Our target is the UPF0102 protein CbuK_0265 from Coxiella burnetii: MFSLTQKIGFNAEKTACRYLQKQGLSFITKNFRYKQGEIDLIMSDQSILVFIEVRYRRFSDFIHPVATVTPLKQRRLIKTELHYLQKHRLLDKISCRFDIVGITADRQITWIKNAIEVEY

Our starting binder is an antibody Fv: VH: QVQLQQSGPRLVRPSQTLSLTCAISGDSVSSTDYSWSWIRQSPSRGLEWLGRTYYDGEWENEYAVSVKSRITVNPDTSRNQFTLQLNSVTPEDTALYYCARAPNDLSPFLFAYWGQGTLVTVSS VL: QSALTQPASVSGSPGQSITISCTGTSSDVGNYLLRTWYQQHPDKAPKVLLYYLSVRASGVSSRFSGSKSGNTASLTISGLQAEDQADYHCSSVNSNNQAVFGGGTKLTVL

Predicted starting complex, target first:
Amino acid sequence: MFSLTQKIGFNAEKTACRYLQKQGLSFITKNFRYKQGEIDLIMSDQSILVFIEVRYRRFSDFIHPVATVTPLKQRRLIKTELHYLQKHRLLDKISCRFDIVGITADRQITWIKNAIEVEY
Amino acid sequence: QVQLQQSGPRLVRPSQTLSLTCAISGDSVSSTDYSWSWIRQSPSRGLEWLGRTYYDGEWENEYAVSVKSRITVNPDTSRNQFTLQLNSVTPEDTALYYCARAPNDLSPFLFAYWGQGTLVTVSS
Amino acid sequence: QSALTQPASVSGSPGQSITISCTGTSSDVGNYLLRTWYQQHPDKAPKVLLYYLSVRASGVSSRFSGSKSGNTASLTISGLQAEDQADYHCSSVNSNNQAVFGGGTKLTVL
């Protein structure tokens, strides 16, 4: 499904990226795809490679952003992350983590570090 | 198997436009996996990234702040090449110019493949 | 904005180990992961040695290694050989998300 927010001039991924850059992270790439999985942002935080899923919600409804990532989506994200590390010969050579950034229509941002546990 | 072959004039007069071409073989300039950069090298300034073009569903350009007002980098998909145009050159633009390819998904500034280099002299 | 600082030259004898430093400020190039090292022989284009601070590019000898301490990244060349005589460049990404290079280091093998 295409992101309707991109067509109306609001882009949750761009908002998340700018927020994280202000927090000291550096941009690497966006929309990295492998098979049926896609990682919204890949950035660096000091010596740590950070994979990021951006979740947009129209309303603040007290649901933690991690709860909005289904088990199927989580498996796809983990597989896509592992493919990235293998493709670039980074597996077991650098520290990494997987974060979730939730954004509401009133532009409140919730950043959850290490939100998705990756087992290898 | 990727090769970058540069062409263009080696002498340019002050105030004119420096134009260089980088022809690509073994890959496509429209590949979403890569970005295509121009980098120059001089004794006084060392290596200096100038700008890039890349395709990620639409064509994007990024230019170094120091030259942003004078530079254009354009893809040419029909000839599988990309070009540098640097307007209003001065003798300080004298340098060895390189084109280079970097992976979009690892580091857009990890320059693993380079053209052969073109020494451009800006002199009257 | 500060650039990456490298020593202008270093020297060593065959068989020795040498280290080349690359120091940036925390305000501009404090993200260490994106540090890249290049080797450049005379009349040749630069060649990637290490990326992501310490990961060797394909085909690069294990004599080349990378590390960090504070704001300084280091390239170490062990078992120095005559063919290692070259210019060495470090690069990173600045706060404007643009590539920056150090001034380069000329390595002389004595």

Numbering is sequential along each chain. Binder residues are marked VH or VL, and unmarked residues belong to the target.

Let's look at the site. VH CDR-H3 meets a helix carrying Tyr84, Lys87 and His88, along with the strand residues Thr29 and Phe32. VL CDR-L1 lies against Ser26, Ile28 and the turn between Ser44 and Leu49, while VL CDR-L2 covers a hydrophobic patch of Leu49, Leu90 and Ile94.

Each trial modifies the best design so far, which we call the reference. Every structure and outcome here is a computed view of the interface, not a laboratory measurement.

## Trial 1: VH Asp105→Leu

In CDR-H3, VH Asp105 forms a salt bridge with Lys87, hydrogen-bonds to His88 and rests on Phe32, while its backbone bonds to Tyr84. With leucine here, the binder may well bind far less avidly. No reliable pose emerges, but leucine, though similar in size, has neither the charge nor the side-chain oxygens that Lys87 and His88 probably require.

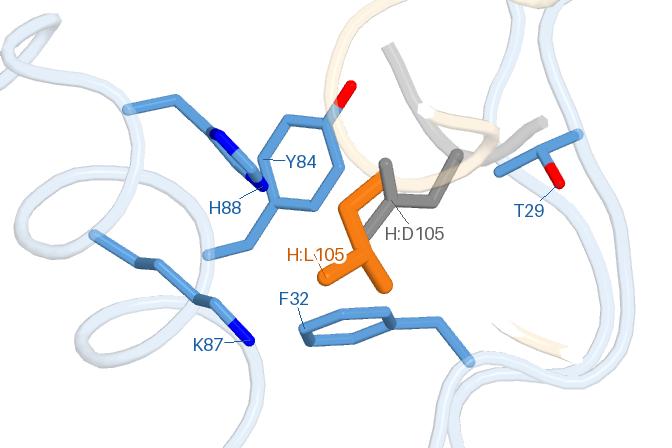
VH Asp105→Leu near Phe32, Lys87 and His88, with the old side chain gray, the new one orange and the target residues blue. Dashes in these pictures mark polar contacts in a single prediction; the text goes by what most predictions agree on, which may be fewer bonds.

## Trial 2: VL Leu33→Met

In CDR-L1, VL Leu33 nestles against Ser44, Ser47 and Leu49 and shares a backbone hydrogen bond with Gln46. Methionine takes its place, and predicted affinity falls. The new contacts are uncertain. Both residues are hydrophobic, so the longer, more flexible chain may simply fit less snugly.

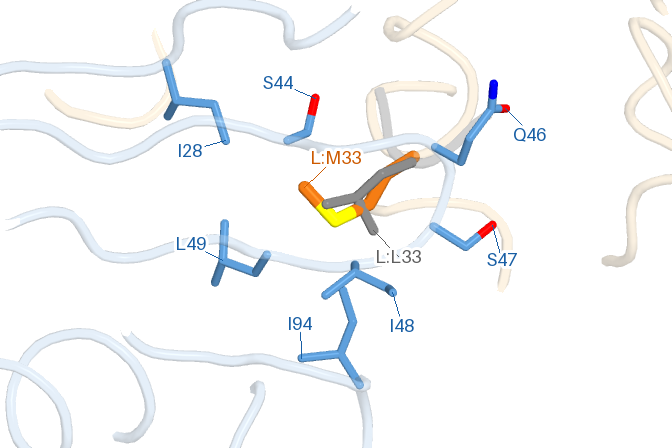
VL Leu33→Met beside Ser44, Ser47 and Leu49.

## Trial 3: VL Leu33→Val / VL Tyr52→Ala

Now we shorten that same leucine and remove a ring from CDR-L2, where VL Tyr52 covers Leu49, Leu90 and Ile94 and hydrogen-bonds to Tyr84. The modeling suggests that this pair greatly loosens binding relative to the reference. The binder cannot be placed with confidence. Both replacements remove bulk around Leu49, a plausible cause, though we cannot divide the blame.

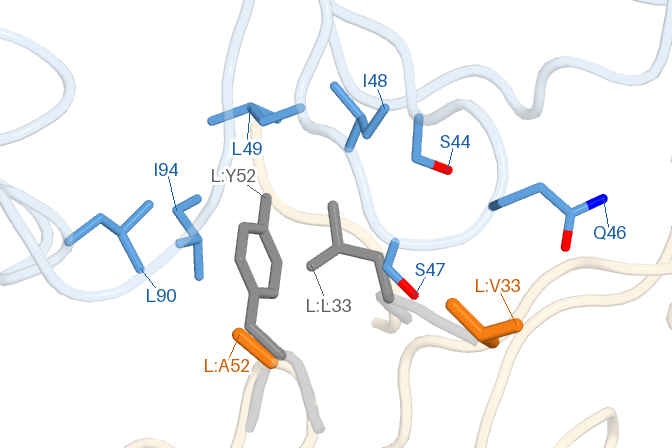
VL Leu33→Val / VL Tyr52→Ala, laid onto the reference pose, with Ser47, Leu49, Leu90 and Ile94.

## Trial 4: VH Leu106→Trp

Back in CDR-H3, VH Leu106 leans on His88. With tryptophan, the binder appears in the prediction to hold less tightly. We have no dependable view of the new contacts, but the indole may be too bulky to settle against the helix.

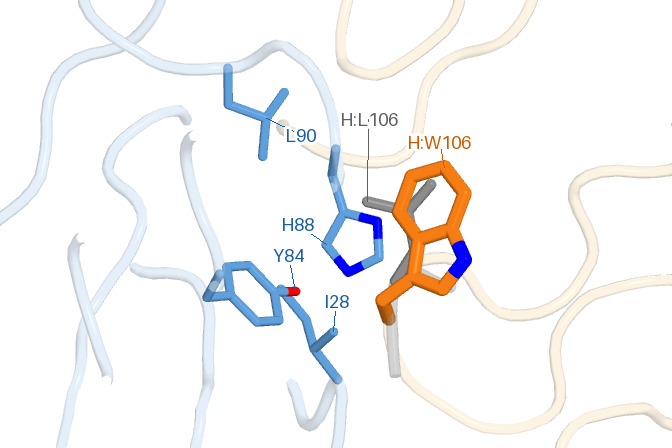
VH Leu106→Trp near Tyr84, His88 and Leu90.

## Trial 5: VL Leu33→His

What about a polar ring where VL Leu33 meets Ser44, Ser47 and Leu49? With histidine, the binder is expected to bind much less avidly. Its pose is unresolved. A flat, polar side chain is presumably a poorer partner for Leu49 than either leucine or methionine.

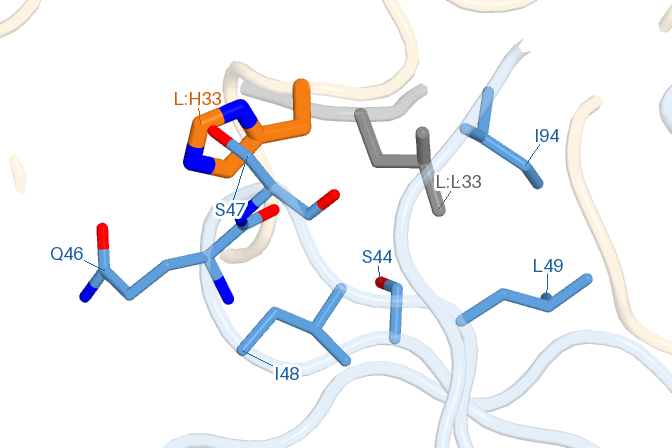
VL Leu33→His, laid onto the reference pose, with Ser44, Ser47 and Leu49.

## Trial 6: VL Ser58→Tyr

At the rim of the interface, VL Ser58 of CDR-L2 only grazes Arg89. We put tyrosine there, and computed affinity drops. No trustworthy pose results, and so faint an original contact does not explain the loss.

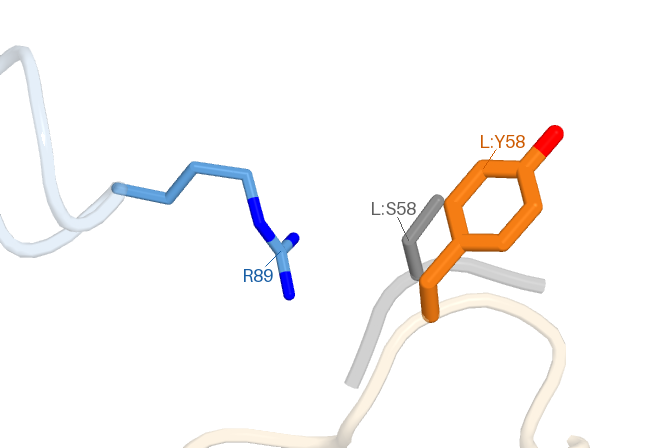
VL Ser58→Tyr beside Arg89.

## Trial 7: VH Leu106→Thr / VL Leu33→Ile

Here the leucine on His88 and the leucine beside Leu49 both become beta-branched residues. The modeling points to looser binding than the reference, with the contacts left in doubt. Branching next to the backbone may spoil the fit at either position, and threonine also gives up hydrophobic surface.

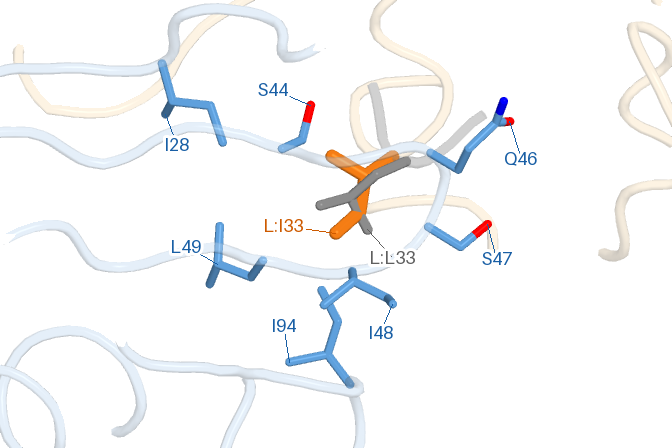
VL Leu33→Ile among Ser44, Ser47 and Leu49.

## Trial 8: VH Asp105→Ser / VL Asn31→His

Recall that VH Asp105 pairs with Lys87 and His88. VL Asn31, in CDR-L1, hydrogen-bonds to Ser26 and to both the side chain and backbone of Ser44. With serine and histidine in their places, predicted binding appears far weaker. We get no convincing pose. Serine cannot form the salt bridge, and histidine may not match the amide's bonding geometry, so either could be responsible.

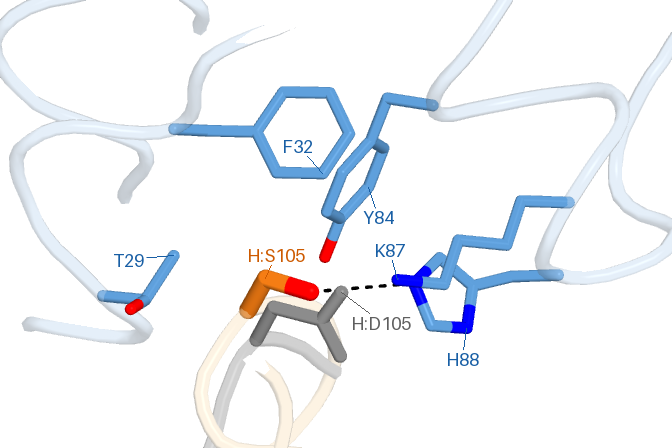
VH Asp105→Ser near Tyr84, Lys87 and His88.

## Trial 9: VL Tyr32→Leu / VL Leu34→Ser

In CDR-L1, VL Tyr32 brushes Gln46 and VL Leu34 rests on Ile28. With both replaced, the modeled binder may well bind about as before, so the starting design remains our reference. Neither new residue keeps a steady contact, and VL Tyr52 loses its packing against Leu49. Those contacts may be dispensable, or the replacements may offset each other.

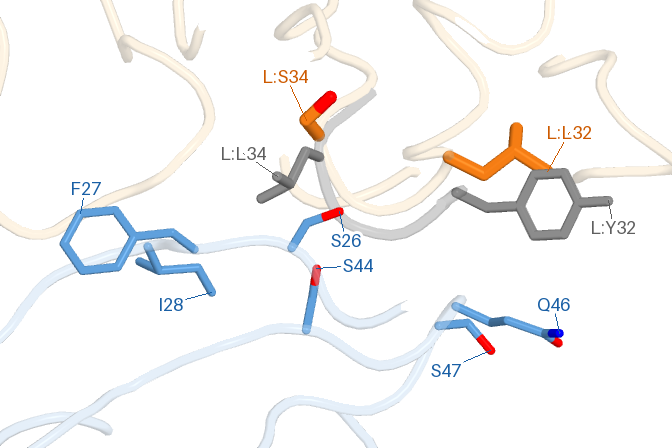
VL Tyr32→Leu / VL Leu34→Ser with Ile28, Ser44 and Gln46.

## Trial 10: VL Tyr52→Arg

We return to the tyrosine covering Leu49, Leu90 and Ile94. It becomes arginine, and predicted affinity falls steeply. The resulting arrangement is uncertain, but pressing a charge against hydrophobic side chains probably sacrifices hydration for little in return.

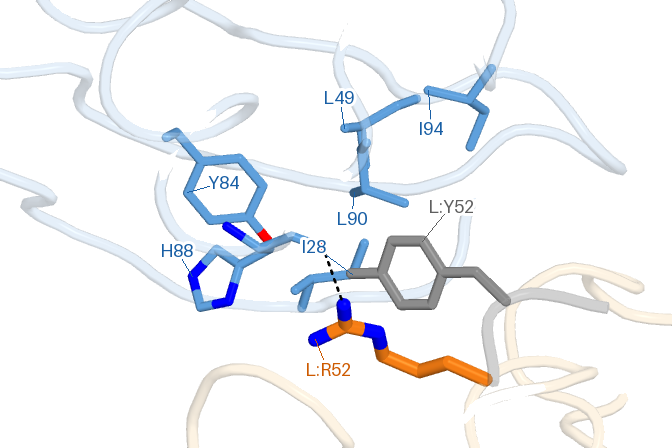
VL Tyr52→Arg with Leu49, Tyr84, Leu90 and Ile94.

## Trial 11: VL Tyr52→Trp

Suppose we offer that same patch a larger aromatic residue. The modeling suggests that tryptophan loosens binding compared with the reference, and it yields no firm pose. The indole is largely hydrophobic, which may make it less costly than arginine, but it changes the shape and lacks the hydroxyl that can bond to Tyr84.

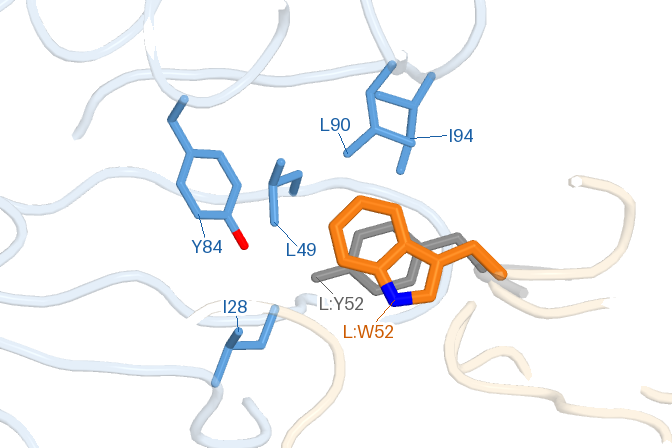
VL Tyr52→Trp with Leu49, Tyr84, Leu90 and Ile94.

## Trial 12: VH Ser107→Gly

VH Ser107 sits in CDR-H3 without any lasting target contact. With glycine, the binder appears in the prediction to hold more tightly, and this becomes our reference. The glycine only skims Ile28, which hardly explains the gain. Perhaps its small size and backbone freedom let the loop settle more comfortably.

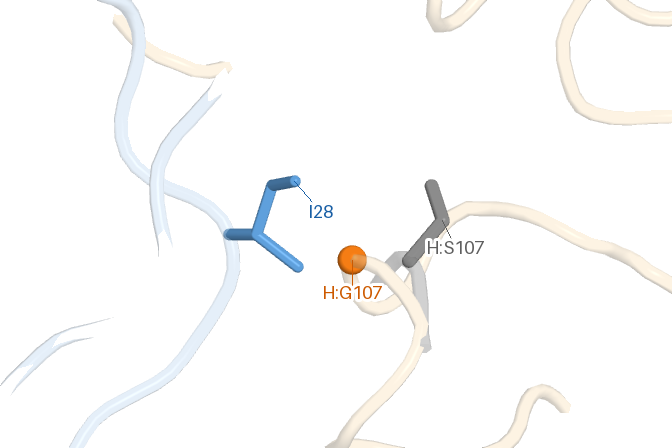
VH Ser107→Gly beside Ile28.

## Trial 13: VL Asn97→Met

In CDR-L3, VL Asn97 just reaches Phe27. With methionine, the binder is expected to bind much as before, so we keep asparagine. The methionine does lie against Ser26, but packing at this edge seems to add little.

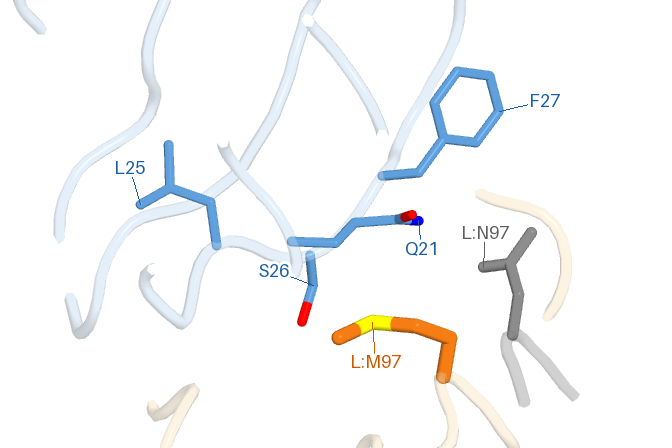
VL Asn97→Met near Gln21, Ser26 and Phe27.

## Trial 14: VL Tyr52→Glu

Next comes an acid in place of the tyrosine on Leu49, Leu90 and Ile94. With this replacement, computed affinity drops sharply. The new contacts cannot be assigned reliably. Since both charges fare badly here, the likely problem is putting any charge on this patch while giving up the ring.

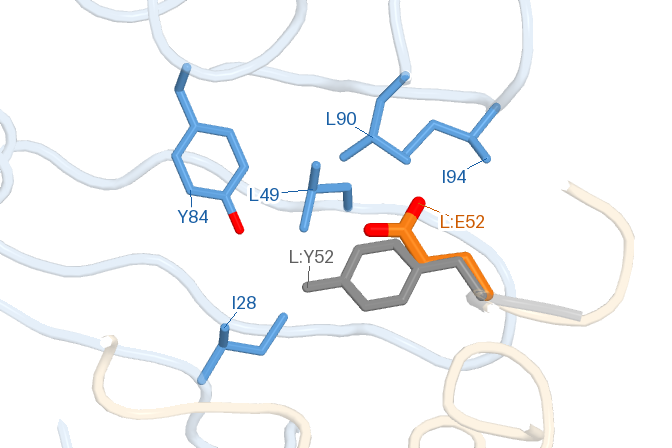
VL Tyr52→Glu, laid onto the reference pose, with Leu49, Tyr84, Leu90 and Ile94.

## Trial 15: VH Asp105→Glu / VL Tyr32→Leu

In the current reference, VH Asp105 bonds to Tyr84, Lys87 and His88 and lies against Thr29, Phe32 and His88, while VL Tyr32 rests on Gln46. The modeled complex suggests that this pair of replacements tightens binding, and we carry both forward.

Glutamate keeps the polar bonds but leaves Thr29, and VL Leu32 makes a backbone-to-backbone hydrogen bond with Gln46. Elsewhere, VL Leu34 now meets Ser44, the framework residue VL Lys68 meets Ser47, and VL Asn97 meets Gln21. The VL domain may be better seated, though neither replacement can take the credit alone.

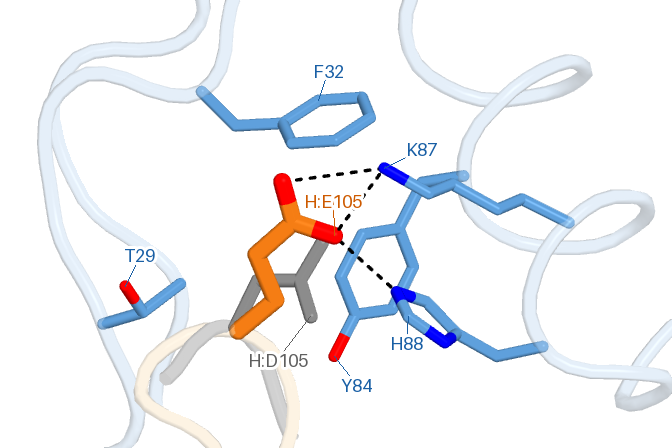
VH Asp105→Glu with Phe32, Tyr84, Lys87 and His88.

## Trial 16: VH Glu105→Asp / VL Leu32→Pro

Now the acid facing Lys87 returns to aspartate, and the leucine whose backbone bonds to Gln46 becomes proline. With these replacements, the modeled binder appears to hold far less tightly, so the reference stands.

Aspartate retains the salt bridge and hydrogen bonds, but proline only grazes Gln46. Although VL Asn31 gains packing against Gln46, VH Asn104 loses its backbone bond to Thr29 and VL Asn97 leaves Gln21. Proline, rigid and lacking a backbone NH, is the likelier culprit, since aspartate serves in earlier references, but this pair does not isolate it.

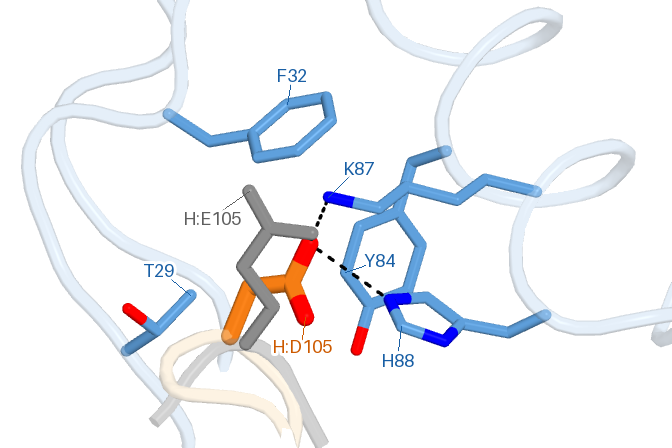
VH Glu105→Asp with Thr29, Tyr84, Lys87 and His88.

## Trial 17: VH Ala112→Asp

VH Ala112, in CDR-H3, has no persistent contact with the target. With aspartate, the binder is predicted to bind more avidly, and this becomes the reference. The aspartate makes no steady target contact either, so contacts do not explain the result. An effect on loop shape or overall charge is possible.

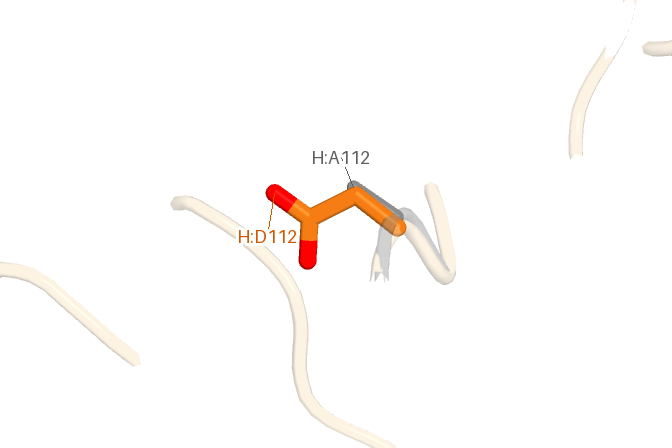
VH Ala112→Asp, with no target residue close enough to be drawn.

## What this target wants

The best design in the series carries VH Asp105→Glu / VH Ser107→Gly / VH Ala112→Asp / VL Tyr32→Leu. It has a confidently modeled interface and is predicted to bind far better than the start.

Here is its sequence: VH: QVQLQQSGPRLVRPSQTLSLTCAISGDSVSSTDYSWSWIRQSPSRGLEWLGRTYYDGEWENEYAVSVKSRITVNPDTSRNQFTLQLNSVTPEDTALYYCARAPNELGPFLFDYWGQGTLVTVSS VL: QSALTQPASVSGSPGQSITISCTGTSSDVGNLLLRTWYQQHPDKAPKVLLYYLSVRASGVSSRFSGSKSGNTASLTISGLQAEDQADYHCSSVNSNNQAVFGGGTKLTVL

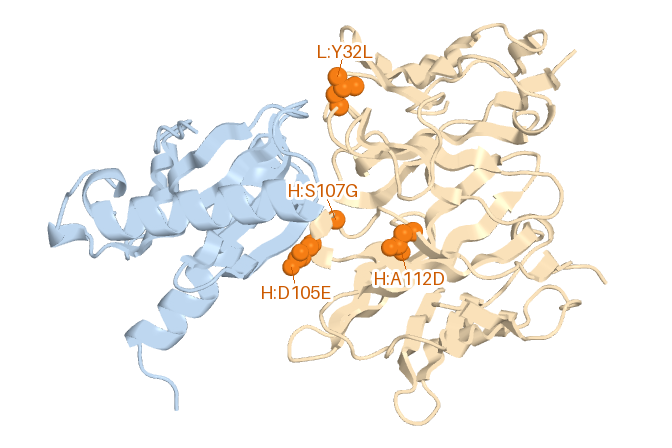
The whole final complex, with the target pale blue, the binder pale orange and the side chains that differ from the start as orange spheres.

So what do the predictions favor? At the helix, they favor an acid at VH 105 for Lys87 and His88, with leucine at VH 106. The best design uses glutamate, whose advantage we see only together with VL Leu32. Nearby, VH Asn104 bonds to Thr29 through the backbone, and VH Asp56 forms a salt bridge with Lys30, though neither position is varied. Glycine at VH 107 and aspartate at VH 112 help, probably indirectly.

Around the turn from Ser44 to Leu49, the predictions favor leucine at VL 33, with backbone bonds from VL 32 and VL 33 to Gln46 and the hydrogen-bonding amide of VL Asn31 retained. On the hydrophobic patch they favor tyrosine at VL 52, whose steady contact in the final complex is Leu90, shared with VL Val55. VL 34 and VL 97 seem more tolerant.

They argue against losing the acid at VH 105, putting a charge at VL 52, reshaping VL Leu33, or adding aromatic bulk at VH 106, VL 52 or VL 58. Proline at VL 32 is probably best avoided too.